User: I have a 114-residue nanobody designed against the SMI1-KNR4 cell-wall protein from Lentzea, or possibly one domain of it.

Target: MDLVDTWRALLGDVGKPAPQVDWAAVEAELGTALPADYRVLAENYPGLDIGQFLSVFHPVSSGPDEFSLREFAEQTLGNLRKLREDVPGLIPHPLHPEPGGVLPWGVTDNNDFLCWLRKGEPDEWPVVVTSVHEWWVHEGNMQSFLVGVLKREIVCPLFPDDFPDEDVVVESV

Starting design: QVQLVETGGGLVQPGGSLRLSCTASGFSLYIARVTWYRQAPGKQRELVAVIRRPNGRTNYTDSVRGRFTISRDNTKNMVYLQMNSLKPEDTAVYYCNVPGSDSWGQGTQVTVSS

How does it sit?

Advisor: All structures and binding outcomes here come from a model, and none is measured. Numbering runs sequentially along each chain, with no antibody scheme.

CDR1 lies against a target helix, with F27 on N79 and S28 on Q75. Its Y30 meets target E66 and F67, while I31 packs among target F67, F72, T76 and F113. Binder R33, R52 and R53 form salt bridges with target D109, and binder R57 with target D49 and E171. In CDR3, P99 rests on target N110 and N111.

User: What does F27Y do?

Advisor: In CDR1, F27 packs against target N79. With tyrosine, the design is predicted to bind better and becomes the baseline. The ring keeps the same partner. A hydroxyl may suit this partly polar helix surface, though no new contact explains the gain.

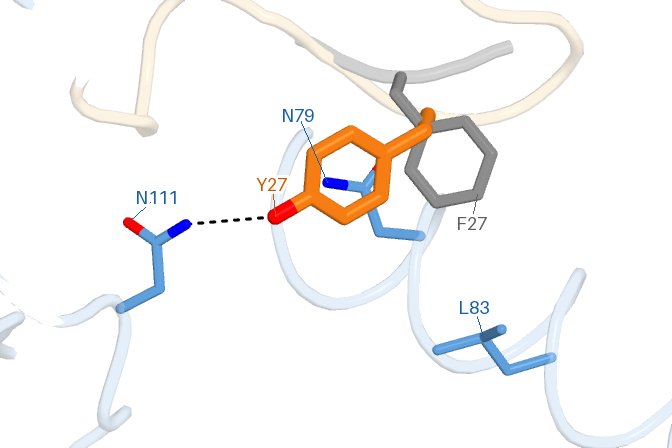
F27Y near target N79, L83 and N111, with the old side chain gray, the new one orange and target residues blue. Each close-up shows one of several predicted models, with close polar atoms joined by dashes; the description keeps to bonds found in a majority of the models.

User: And Y30V, in the same loop?

Advisor: Y30 packs on target E66 and F67, hydrogen bonding to the former and to the latter's backbone. The modelled interface improves, so V30 is kept. Valine retains only the F67 packing, and binder R33 loses its bonds to target D109 and N110. Those losses don't explain a gain, but a compact side chain may let the loop settle more comfortably.

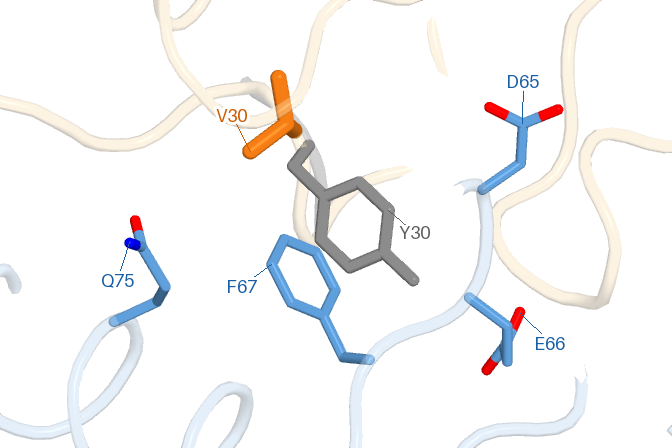
Y30V beside target D65, E66, F67 and Q75.

User: What about G26A, R52Q and N55H together?

Advisor: G26 in CDR1 grazes target N79 and K82. In CDR2, R52 pairs with target D49 and D109 and contacts target Q52, while N55 meets target E66 and V173. This design is predicted to bind worse. A26 gains target K82 and H55 adds target F57, but the new glutamine hardly reaches D109. Losing charge beside those aspartates is a plausible cause, though the mutations aren't separated.

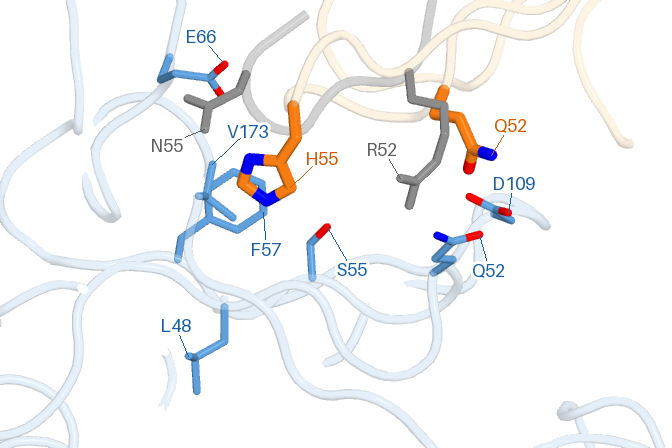
N55H and R52Q with target Q52, F57, E66, D109 and V173.

User: How do I31L and R33L fare?

Advisor: Both are in CDR1, where I31 nestles among target F67, F72, Q75, T76 and F113, and R33 lies on target D109. The pair is computed to be strongly unfavorable. L31 loses T76 and F113, L33 puts a nonpolar group against the aspartate, and binder P99 stops packing on target N110 and N111. Poorer shape fit and mismatched polarity could both contribute.

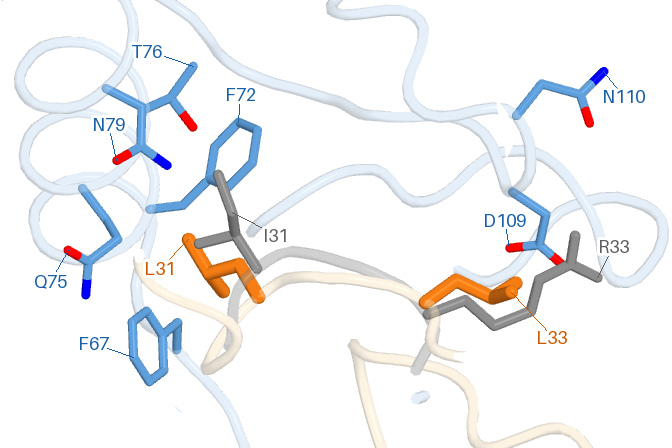
I31L and R33L among target F67, F72, Q75, T76 and D109.

User: What happens with G26T alone?

Advisor: G26 only brushes target N79 and K82. By the model, the threonine design is less likely to bind. T26 makes no firmer contact, and binder S28 no longer packs on target Q75. Glycine may allow a backbone shape that positions the rest of CDR1.

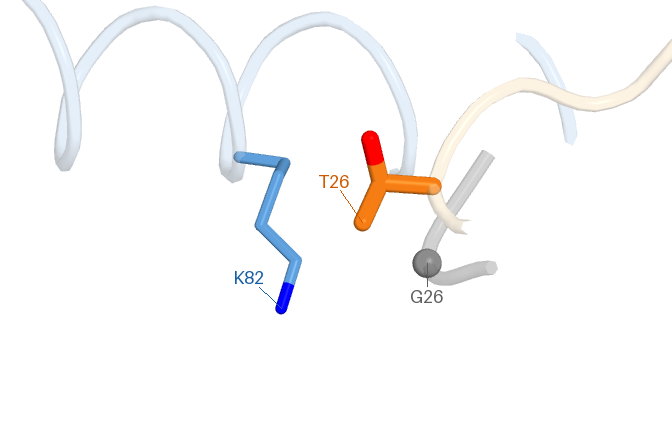
G26T near target K82.

User: And R33E with P99H?

Advisor: R33 rests on target D109, while P99 in CDR3 packs on target N110 and N111 and makes a backbone hydrogen bond to N111. The modelled interface deteriorates sharply. E33 bonds to N111 through its backbone, but H99 scarcely touches either asparagine, and several CDR2 contacts disappear. Repulsion from D109 and lost proline packing are both plausible causes.

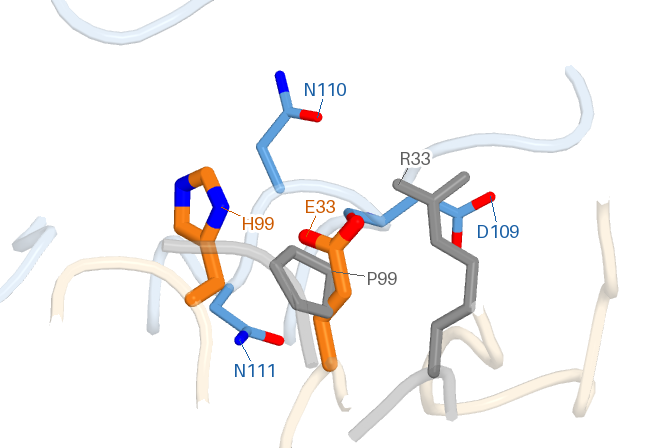
P99H and R33E beside target D109, N110 and N111.

User: What about G26V, R53I and V98Q?

Advisor: All three start with faint contacts: G26 with target N79 and K82, R53 in CDR2 with a patch including target E66 and D109, and V98 in CDR3 with target N111. The design is predicted to bind much worse. Q98 hydrogen bonds to N111, but V26 has no stable partner and I53 only skims target D65 and F67. The nanobody shifts, and its Y27 and S28 lose target N79 and Q75. That lost helix grip may be the cost, whichever mutation causes it.

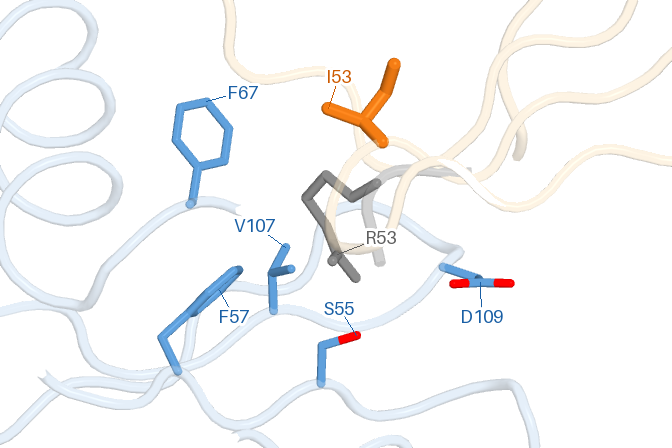
R53I with target S55, F57, F67, V107 and D109.

User: How about Y27V, V30Y and P54F?

Advisor: Y27 sits on target N79, V30 on target F67, and P54 of CDR2 on target S55. This combination is far less likely to bind, by the model. F54 adds target F57, E66 and V173, and Y30 keeps F67, but V27 nearly loses N79 and binder I31 leaves target T76. Giving up the ring at 27 and undoing the favorable Y30V may both hurt.

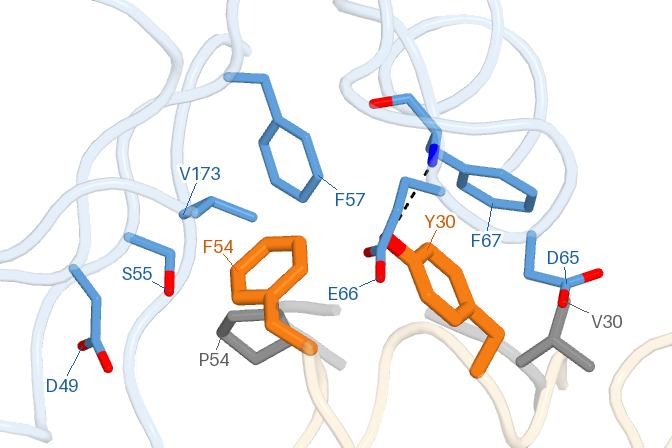
P54F and V30Y with target S55, F57, E66, F67 and V173.

User: What do A32L and G100N do?

Advisor: A32 in CDR1 just grazes target N111, and G100 in CDR3 has no lasting contact. The pair is computed to be favorable and joins the baseline. L32 packs on target N111 and F113, while N100 hydrogen bonds to the backbone of target N110. Both seem to fill unused space with suitable chemistry, leucine against an aromatic ring and an amide against a polar loop, so neither gets sole credit.

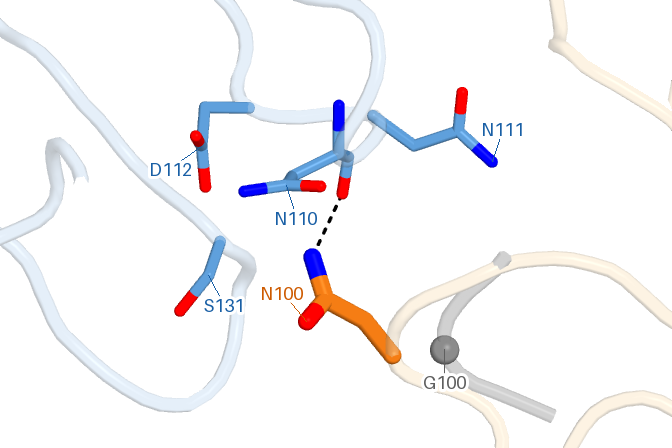
G100N near target N110, N111, D112 and S131.

User: What if Y27F restores the original ring?

Advisor: Y27 now packs on target N79 and L83. The reversal is predicted to bind worse. F27 keeps both and adds target K82, while binder N55 loses its backbone bond to target E66. This agrees with the earlier preference for tyrosine, although the ring's contacts don't reveal why.

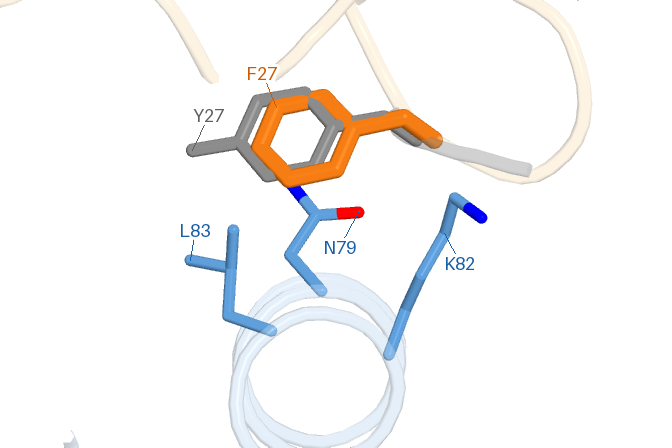
Y27F against target N79, K82 and L83.

User: And S28T, R33N and R53A together?

Advisor: S28 hydrogen bonds to target Q75 and, through its backbone, to N79. R33 contacts target D109 and N111. R53 packs on target F57 and F67 and forms a salt bridge with E66. The modelled interface improves, and all three mutations are carried forward.

T28 keeps the Q75 packing and the N79 bond. N33 stays on D109 and hydrogen bonds to N111 and the backbone of target T108. A53 makes little contact, but binder P54 gains a backbone bond with F67 and binder N55 packs on E66. A short amide may fit the polar loop, and less bulk at 53 may let CDR2 approach, together outweighing some lost packing at binder V30 and I31.

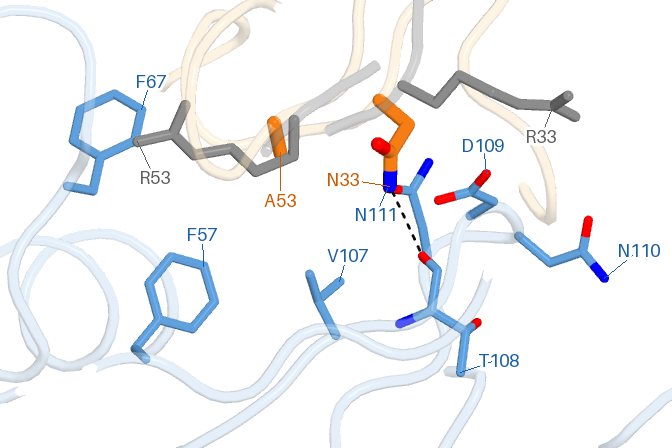
R33N and R53A with target F57, F67, T108, D109 and N111.

User: What does P54L do from there?

Advisor: P54 packs on target S55 and F57 and shares a backbone hydrogen bond with F67. Leucine is computed to be unfavorable. It keeps all of these and adds target V173, but binder I31, N33 and N55 lose packing on target F72, N111 and E66, respectively. Proline's compact, rigid ring may hold CDR2 in a shape that suits the wider interface.

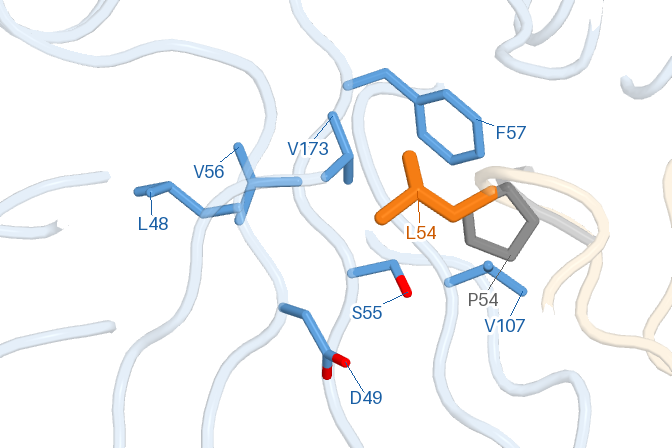
P54L near target S55, F57 and V173.

User: And Y27F combined with P54L?

Advisor: Y27 lies on target N79 and L83, and P54 on target S55 and F57, with its backbone bonded to F67. The design is predicted to bind worse. F27 keeps its partners and L54 again reaches target V173, while binder N33 loses packing on target N111. Binder R57 gains a salt bridge with target E171, but that evidently doesn't offset two mutations that each fare poorly alone.

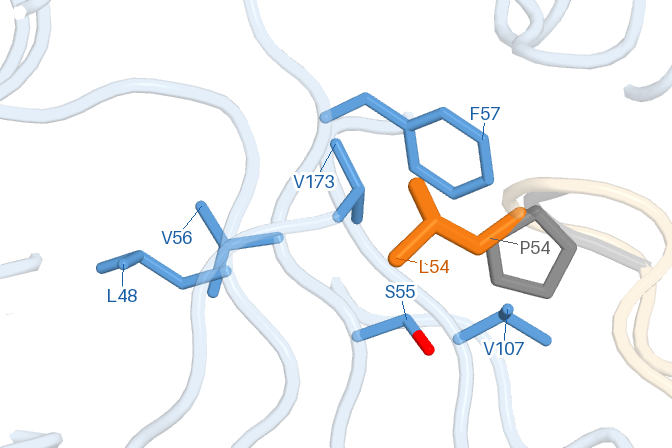
P54L, in the design also carrying Y27F, near target S55, F57 and V173.

User: How does P54K compare with the baseline?

Advisor: It replaces the same proline, which meets target S55, F57 and F67. The modelled interface deteriorates. Lysine retains those contacts, adds target V173 and forms a salt bridge with target E66. However, binder N55 loses E66 and binder R57 loses target D49, so the new charge pair seems to come at its neighbors' expense.

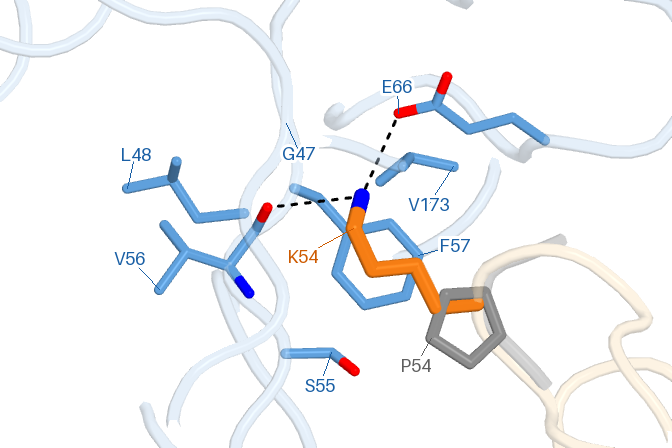
P54K with target S55, F57, E66 and V173.

User: What about L32G, R52E and P54A?

Advisor: L32 packs on target N111 and F113, R52 pairs with target D49 and D109, and P54 rests on target S55 and F57. By the model, this design is much less likely to bind. It has no reliable placement, so its contacts can't be read. Lost packing, looser loops and a negative charge facing aspartates could all contribute.

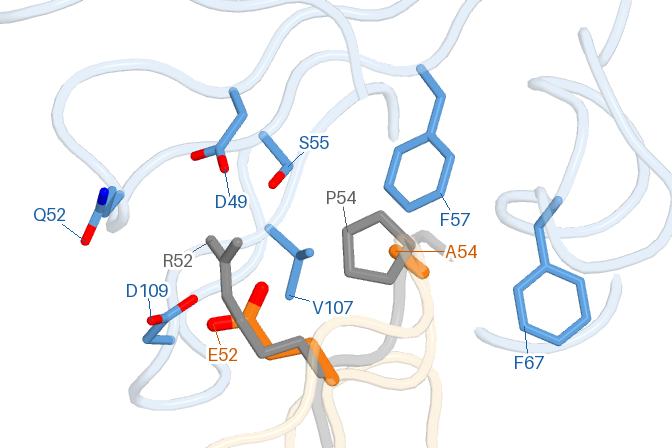
P54A and R52E, laid onto the baseline's pose, near target D49, S55, F57 and D109.

User: And P54F by itself?

Advisor: P54 sits on target S55 and F57 and bonds to the F67 backbone. Phenylalanine is predicted to bind worse. It spreads onto target G47, L48, D49, V56 and V173 as well, yet the F67 bond disappears, as does binder R57's salt bridge with D49. As with leucine and lysine, loop shape appears to matter more than extra contact.

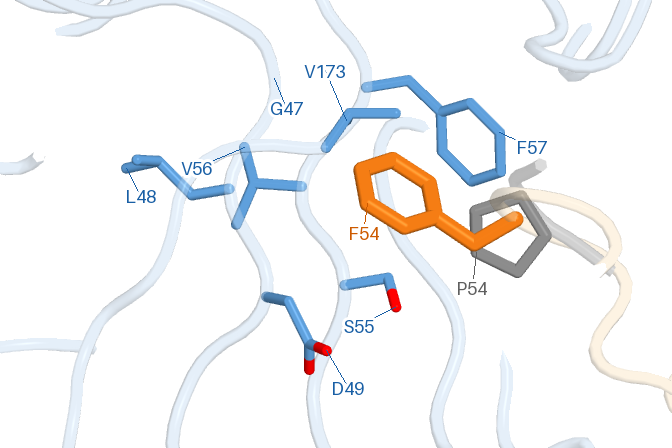
F54, from the P54F mutation, among target G47, L48, D49, S55, V56, F57 and V173.

User: What does R52K do?

Advisor: R52 forms salt bridges with target D49 and D109. Predicted binding is essentially unchanged, and the baseline keeps arginine. Lysine pairs only with D109, suggesting that a positive charge there matters more than reaching both aspartates.

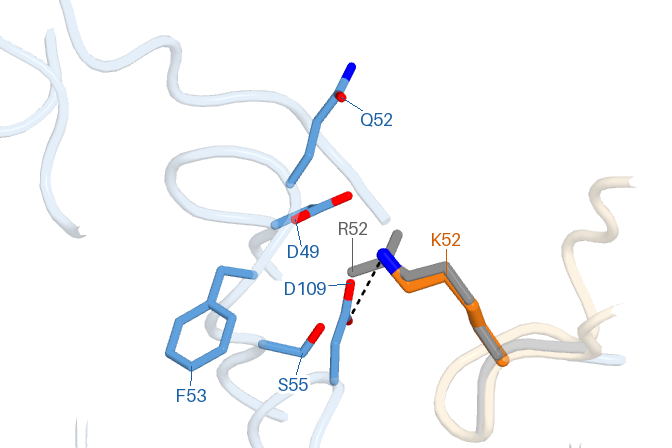
R52K near target D49, Q52 and D109.

User: Which design comes out best overall?

Advisor: The one carrying F27Y, S28T, Y30V, A32L, R33N, R53A and G100N. It is predicted to bind far better than the start, with a confidently modelled interface.

Final design: QVQLVETGGGLVQPGGSLRLSCTASGYTLVILNVTWYRQAPGKQRELVAVIRAPNGRTNYTDSVRGRFTISRDNTKNMVYLQMNSLKPEDTAVYYCNVPNSDSWGQGTQVTVSS

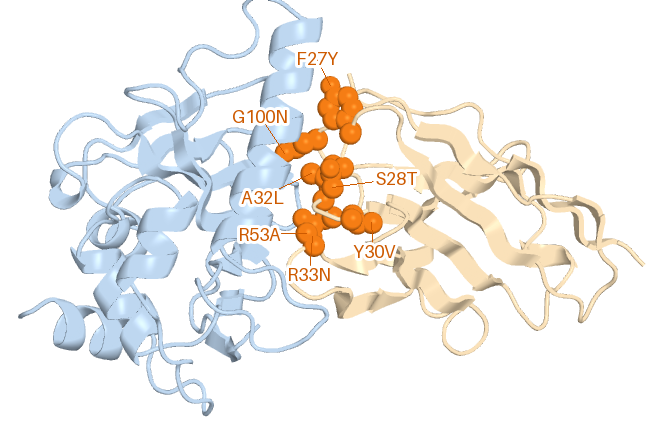
The final complex, with the target pale blue, the binder pale orange and side chains that differ from the start as orange spheres.

User: What does this target want from a binder?

Advisor: Along the target helix, the predictions favor tyrosine at binder position 27 against N79 and L83, threonine at 28 on Q75, and valine over tyrosine at 30. Binder I31 and L32 supply nonpolar packing on target F67, F72 and F113. The target's polar stretch from T108 to D112 suits asparagines at 33 and 100, alongside P99. Several of these choices are tested only in groups, so their individual worth is less certain.

In CDR2, the predictions favor arginine or lysine at 52 facing target D109, with R57 pairing with target D49. A small residue at 53 and proline at 54 let the loop lie against target S55, F57 and the F67 backbone.

They disfavor replacing G26, removing the hydroxyl at 27 and putting larger side chains at 54, even ones that add contacts. Acidic residues at 33 or 52 also look best avoided beside the target's aspartates, though that evidence comes from combined mutations.